The target was Peptidase M23 from Corynebacterium, possibly a single domain of it, with the sequence: MESANALSFYDAAKWVYQRRGKLSGAAETESWWLFAPASPEPGKGPIMINRKTNELEQFGSLPKEWKPRLEAFKKEGPTPLSIPEEFYGEPEDISL

The starting design was a 94-residue minibinder with the sequence: SEEERRLRRRILRWLRIMVKYAIRAIDEGEEAFEEVLDLFYAIVEAKLKSDGWAEFVERASRVLKELEGLPSLEEKRRYLERVLREVEREERRQ

This is the structural model for those sequences.
Amino acid sequence: MESANALSFYDAAKWVYQRRGKLSGAAETESWWLFAPASPEPGKGPIMINRKTNELEQFGSLPKEWKPRLEAFKKEGPTPLSIPEEFYGEPEDISL
Amino acid sequence: SEEERRLRRRILRWLRIMVKYAIRAIDEGEEAFEEVLDLFYAIVEAKLKSDGWAEFVERASRVLKELEGLPSLEEKRRYLERVLREVEREERRQ
Repeated sequence: MESANALSFYDAAKWVYQRRGKLSGAAETESWWLFAPASPEPGKGPIMINRKTNELEQFGSLPKEWKPRLEAFKKEGPTPLSIPEEFYGEPEDISL
Repeated sequence: SEEERRLRRRILRWLRIMVKYAIRAIDEGEEAFEEVLDLFYAIVEAKLKSDGWAEFVERASRVLKELEGLPSLEEKRRYLERVLREVEREERRQ
């Protein structure tokens, strides 16, 4: 029996897409989804969603708030997930 | 195979673009650079164990690790510029 409040991965990706634009990848652990933006722009930190609470977590753009979260996520053994095609993007080239 | 060659060209393109973003971020300042590195790291994490992406994960992770070992933005910039030239040479050979 699915919960009435369960967030599907598709809906999570759509939610993050609406906040960050195109996404280049995602991964999951038991507790979390991680979404990577298509281009690494300053001011737009990575986005994680707590799969148990459905809360989007971004503790600002500051490395010391976000970096421990990424390290903990890595230790949980993430499995890659495909971004739905309509939300997918690759990095766009820039000039230096 | 042809598919392997296409994937490698795609990987080299991703590496080049991400390195370019890191170089540009140095010009914006240390805080901007650190934010770009966290996003670089998140992109790498999203590709862990992705079929065919092991070379990207290995090379991008090595860049991040080497950057941690360099004491100044000037040294980090010089290193990133070397990586960029290397990747661009590899792309031309594809």

The site had two adjoining parts. Binder helix 1 lay along the target's acidic C-terminal tail, from Y88 to L96. Helix 2 crossed the target's proline-rich stretch from P37 to P46 and reached both the strand at S24 to A26 and the helical surface bearing W66, L70 and K74. Helix 3 stood largely clear. All structures and outcomes described here were computed, and none was checked by experiment. Each mutant was made from, and compared with, the best design so far, termed the template.

## Mutant 1: E68P

Binder E68, in helix 3, only grazed target K67. Substituting proline left predicted binding essentially unchanged, and the template was kept. P68 had no persistent contact with the target, suggesting that this peripheral position contributed little.

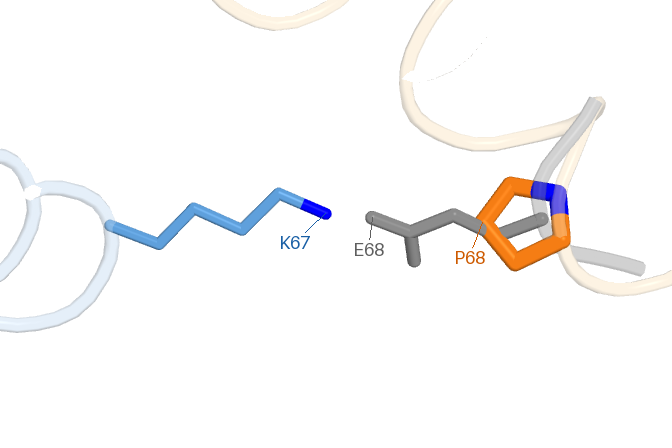
E68P beside target K67, with the old side chain gray, the new one orange and the target blue. Throughout, dashed lines are the polar contacts of just the one model drawn; a bond that most other predictions lack is treated as absent in the text.

## Mutant 2: Y21W

Binder Y21, in helix 1, lay against target S39, P40, E41 and I94 and hydrogen-bonded to S39. Tryptophan brought neither a predicted gain nor a loss and was not adopted. It kept these neighbors, added target P42 and hydrogen-bonded to the E92 backbone instead, so the space between loop and tail apparently accommodated a larger ring.

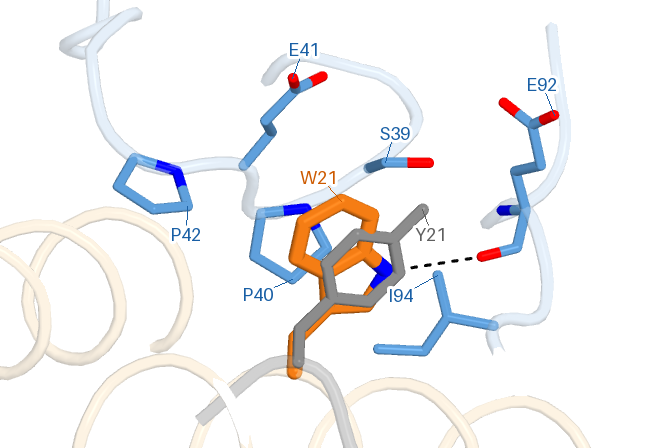
Y21W among target S39 to P42, E92 and I94.

## Mutant 3: I43L

Binder I43, in helix 2, rested on target A36 and P40. Its isomer leucine produced a predicted loss and was discarded. L43 only brushed target S24 and A36, probably because moving the branch one carbon outward spoiled a close fit.

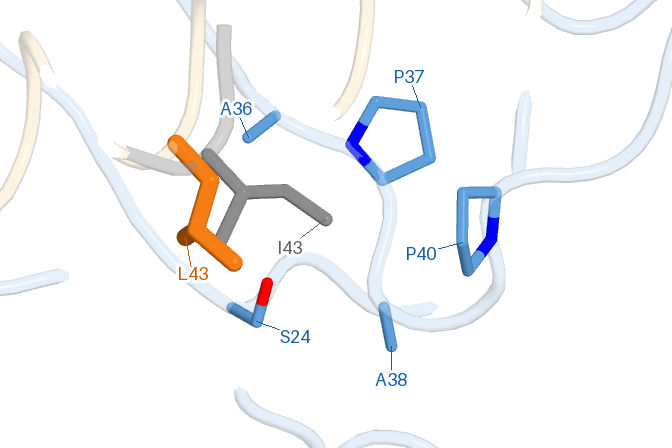
I43L with target S24, A36, P37, A38 and P40.

## Mutant 4: E35D

In helix 2, binder E35 touched target P42 and S61 and hydrogen-bonded to the G43 backbone. The prediction held level with aspartate, and the template stood. The shorter acid gave up S61 but preserved the other two interactions, which may have been the ones that mattered.

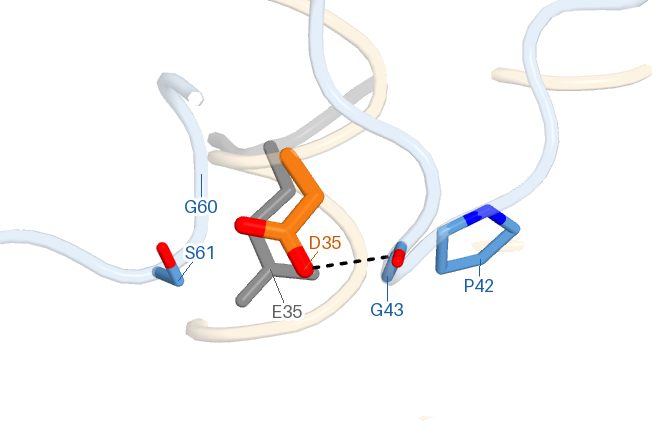
E35D near target P42, G43, G60 and S61.

## Mutant 5: Y21I

Isoleucine replaced the binder tyrosine that spanned target S39 to E41 and I94. A predicted loss followed, so tyrosine stayed. I21 reached only target P40 and I94 and made no hydrogen bond. A compact aliphatic group evidently covered less of the loop than a flat ring.

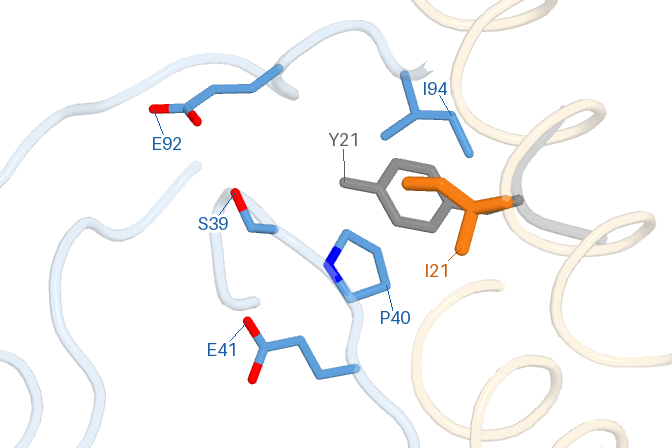
Y21I with target S39, P40, E41, E92 and I94.

## Mutant 6: R10G

Binder R10, in helix 1, formed a salt bridge with target E90 and a hydrogen bond with Y88. Glycine gave a predicted loss and was rejected. Both interactions vanished, as did the hydrogen bond from binder W14 to target E90. These need not have been the cause, since glycine also tends to destabilize helices.

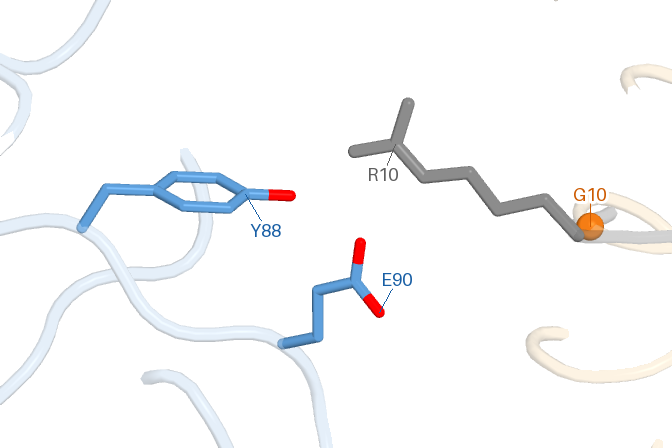
R10G beside target Y88 and E90.

## Mutant 7: D38M

Binder D38, in helix 2, sat against target P63 and W66. Methionine yielded a predicted gain, and this mutant became the template. M38 contacted target P46, F59 and W66, while binder Y41 also settled against W66. A long, flexible, nonpolar chain probably suited this cluster of rings better than a carboxylate, which is costly to withdraw from water.

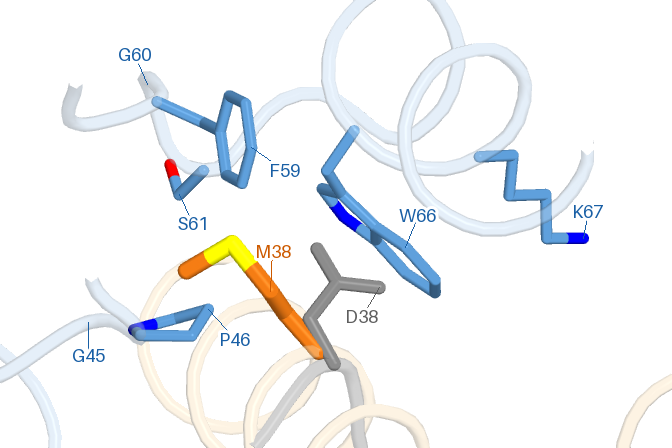
D38M amid target residues including P46, F59 and W66.

## Mutant 8: R10L

Leucine took the place of the binder arginine paired with target Y88 and E90. Predicted binding was about the same, and arginine was retained. L10 merely skimmed E90, and binder W14 again lost its hydrogen bond. These polar interactions therefore seemed dispensable, and leucine's helical preference may explain why it fared differently from glycine, although the templates differed.

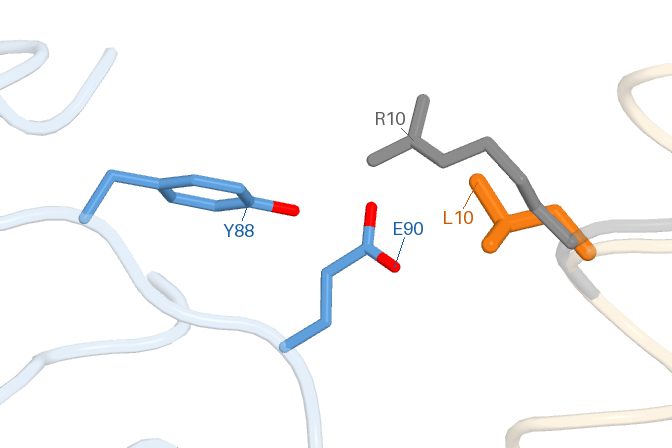
R10L next to target Y88 and E90.

## Mutant 9: I23L+V36L+M38I

Binder I23, in helix 1, touched target L96. In helix 2, V36 met target P40 and P42, and M38 met P46, F59 and W66. Together the substitutions caused a large predicted loss, and none was kept. L23 still touched L96, L36 exchanged P42 for E41, and I38 kept methionine's partners and added target K67. So modest a change in contacts did not explain the loss, and no single substitution could be blamed.

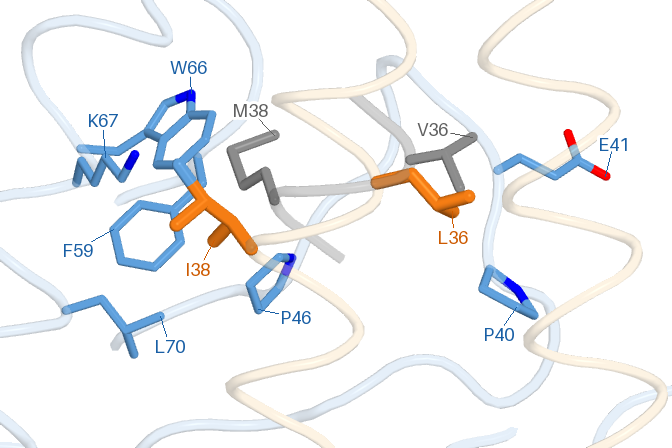
M38I and V36L with target residues including P40, E41, P46, F59 and W66.

## Mutant 10: A32L

Binder A32, early in helix 2, lay against target P42. With leucine the predicted loss was large, and alanine remained. The binder adopted a different pose, in which L32 had no lasting target contact. Leucine's forked shape may have fitted poorly in the original arrangement, but the contacts did not establish why the binder moved.

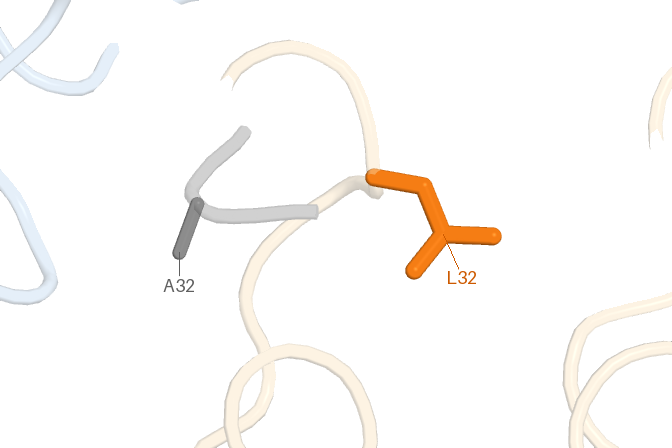
A32L, with the old binder superimposed on the new pose and no target residue near enough to draw.

## Mutant 11: Y21F

In this template, binder Y21 contacted target S39, P40, E41 and I94 and hydrogen-bonded to the E92 backbone. Removing its hydroxyl was predicted to be neutral, and the template was unchanged. F21 kept all four packing partners without the hydrogen bond, implying that the ring was the useful part.

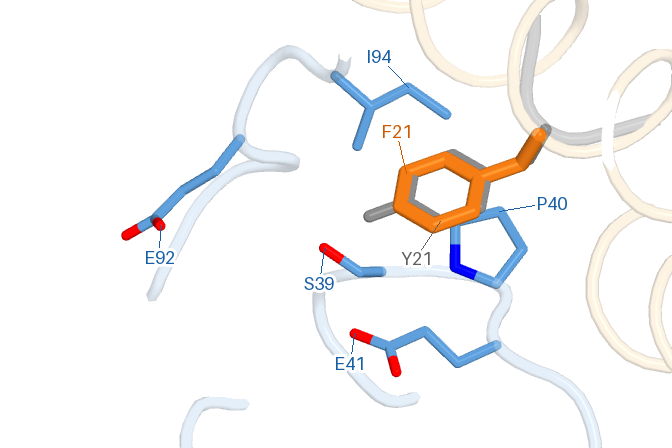
Y21F among target S39, P40, E41, E92 and I94.

## Mutant 12: M18V

Binder M18, in helix 1, made marginal contact with target P40. Valine made no appreciable difference to predicted binding and was not carried forward. V18 had no regular target partner, but there had apparently been little to lose.

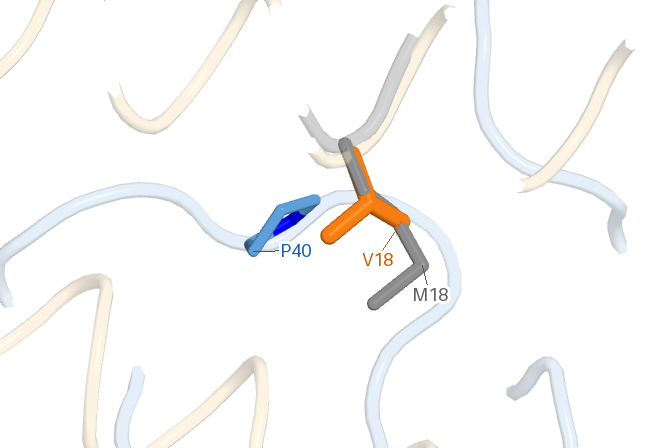
M18V near target P40.

## Mutant 13: E34G

Binder E34, in helix 2, leaned on target P63. Cutting it back to glycine led to a predicted loss, so glutamate was kept. G34 had only fleeting contact with target S61 and W66, and several contacts with target E41 and P42 lapsed while others formed elsewhere. Reduced packing and a more flexible helix were both plausible causes.

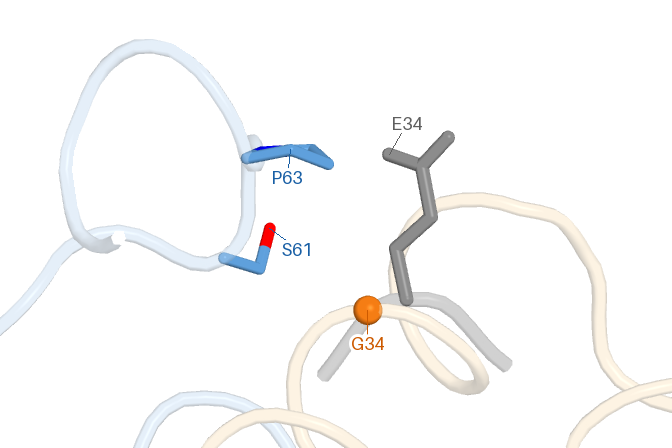
E34G beside target S61 and P63.

## Mutant 14: K20I+M38V+E68L

Binder K20, in helix 1, formed a salt bridge with target D93, hydrogen-bonded to the I94 backbone and touched I94 and L96. Binder M38 lay on target P46, F59 and W66, and binder E68 now paired with target K67. The combination showed a predicted loss and was set aside. I20 made only packing contacts, with target I94 to L96, V38 traded F59 for P63, and L68 disengaged. The missing salt bridges or valine's shorter reach could have contributed, but their effects were not separable.

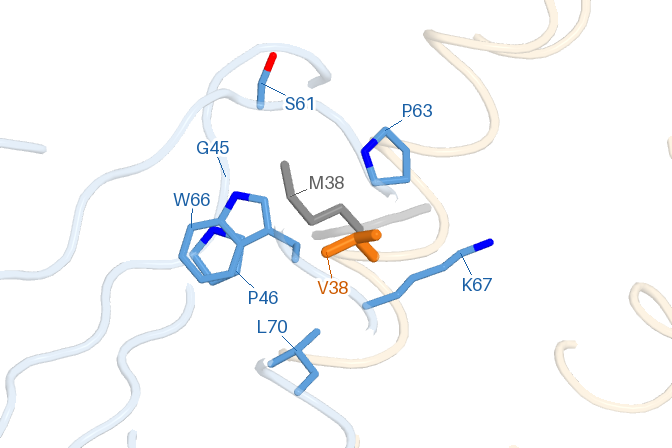
M38V with target residues including P46, P63 and W66.

## Mutant 15: Y21F+E31Y+I43V

Binder Y21 bridged the target's loop and tail, while in helix 2 E31 grazed target S61 and I43 rested on target A36. The result was a large predicted loss, and the template stood. The pose shifted: F21 exchanged target S39 for P42, Y31 found no stable partner, and V43 scarcely reached target S24 and G25. Because Y21F alone had been neutral, E31Y, I43V or the combination was the likelier cause.

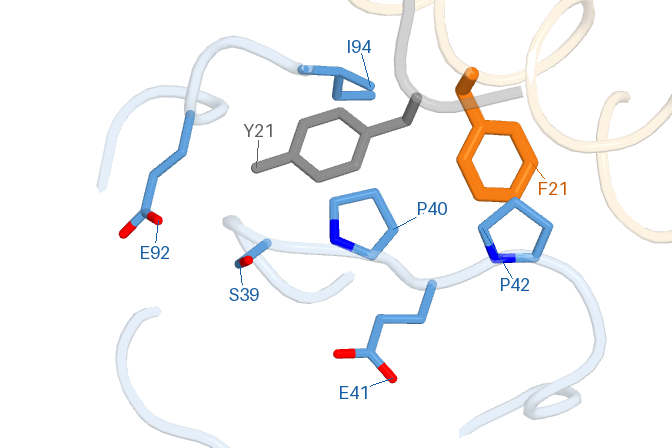
Y21F with target S39 to P42, E92 and I94.

## Mutant 16: L39N

Binder L39, in helix 2, nestled among target P37, P40, E41, K44, G45 and P46. Asparagine delivered a predicted gain and entered the template. N39 retained contact with P37, P40 and G45 and hydrogen-bonded to the backbones of E41 and K44. Even a proline-rich loop exposes polar main-chain groups, and the amide probably satisfied these as leucine could not.

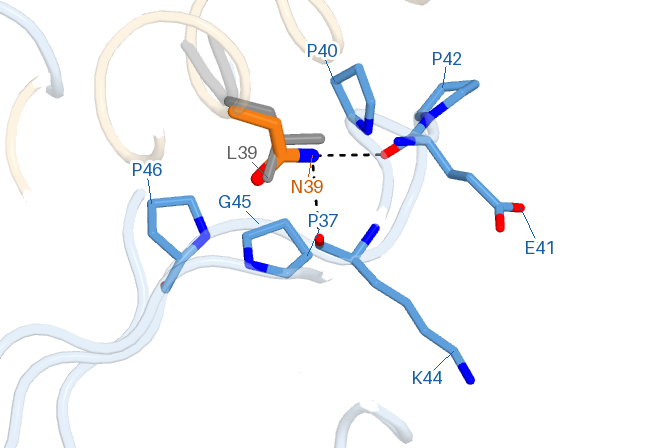
L39N among target P37, P40 to P42 and K44 to P46.

## Mutant 17: A32Y

Tyrosine replaced the binder alanine facing target P42. No clear gain or loss was predicted, and alanine was kept. Y32 still lay on P42, although binder N39 lost its contacts with target K44 and G45. Aromatic rings can stack on proline, so shape rather than size may have distinguished tyrosine from leucine, though the template had also changed.

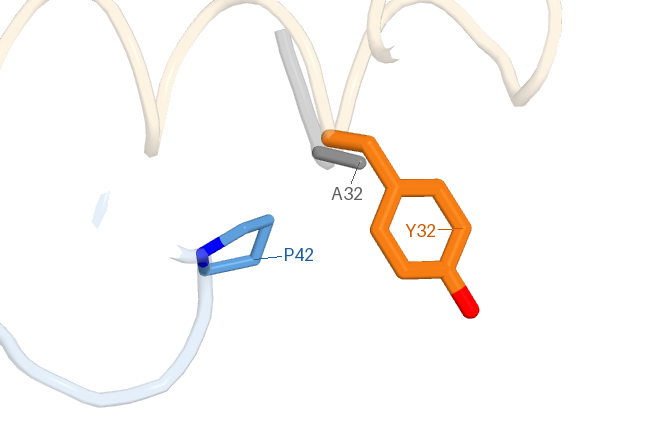
A32Y beside target P42.

## Mutant 18: K20R+F40I+E45L

Binder K20 engaged target D93, I94 and L96. In helix 2, F40 only brushed target P40, and E45 touched target L34 and K74. The three substitutions gave a predicted gain and were all carried forward. R20 reproduced lysine's interactions, I40 sat against target P40, and L45 added target L70 to glutamate's partners. Better nonpolar packing was a plausible reason, although no substitution was tested alone. Binder N39 again lost its bond to target K44, suggesting that this bond was not essential.

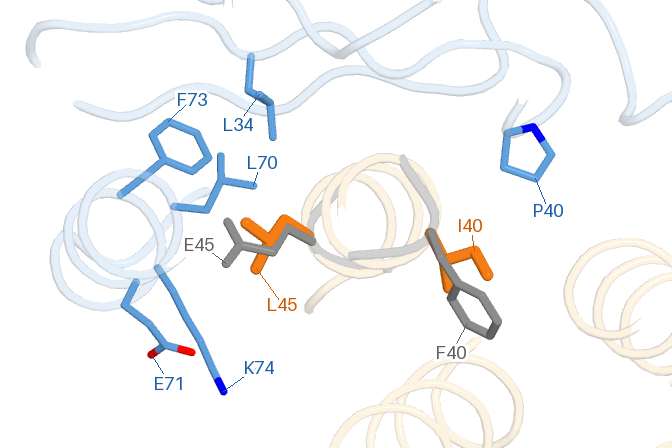
E45L and F40I with target residues including L34, P40, L70 and K74.

## Mutant 19: R10I

Binder R10 still bonded to target Y88 and E90. Isoleucine left the prediction level and was not adopted. I10 made no sustained target contact and binder W14 lost its hydrogen bond, but binder R13 formed a salt bridge with E90, perhaps compensating. As with leucine, charge at position 10 appeared unnecessary.

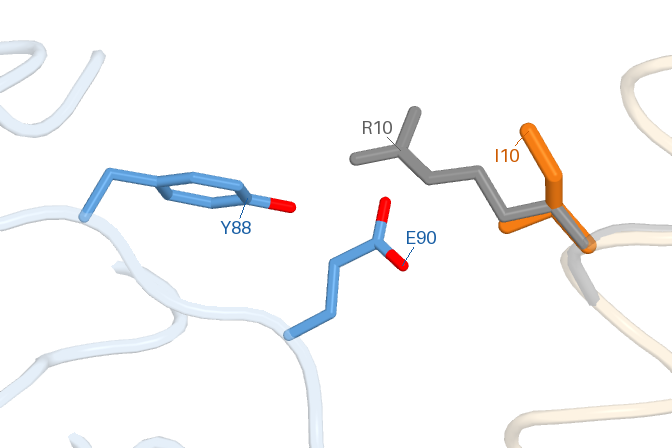
R10I near target Y88 and E90.

## The final design and the target's preferences

The best design was mutant 18, which carried K20R+D38M+L39N+F40I+E45L. It showed a large predicted gain over the start and a confidently modelled interface.

Its sequence was: SEEERRLRRRILRWLRIMVRYAIRAIDEGEEAFEEVLMNIYAIVLAKLKSDGWAEFVERASRVLKELEGLPSLEEKRRYLERVLREVEREERRQ

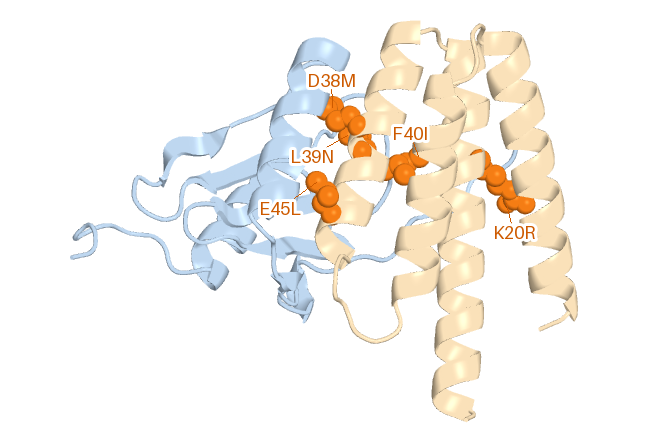
The final complex, with the target pale blue, the binder pale orange and side chains that differ from the start as orange spheres.

The predictions favored a helix 2 that matched its chemistry to each patch of the target. The clearest preferences were methionine at binder position 38, against target P46, F59 and W66, and asparagine at 39, bonding to the loop backbone at target E41. Isoleucine was preferred at 43, over target A36. Isoleucine at 40 and leucine at 45, the latter against target L34, L70 and K74, were supported only jointly with arginine at 20.

Along helix 1, the favored designs held the target's tail with W14 and I17 and placed basic residues at 16 and 20 beside target D93, although none of these was varied alone. Binder position 21 called for an aromatic ring, with tyrosine, phenylalanine and tryptophan about equivalent. Positions 10, 18, 35 and 68 were more permissive.

The predictions disfavored glycine at binder positions 10 and 34, isoleucine at 21, and leucine at 32 or 43. Combinations with a β-branched residue at 38 or valine at 43 also fared poorly. Hydrophobicity alone was thus insufficient: the modelled interface favored nonpolar side chains of suitable shape, with polar groups where the target offered backbone or charge.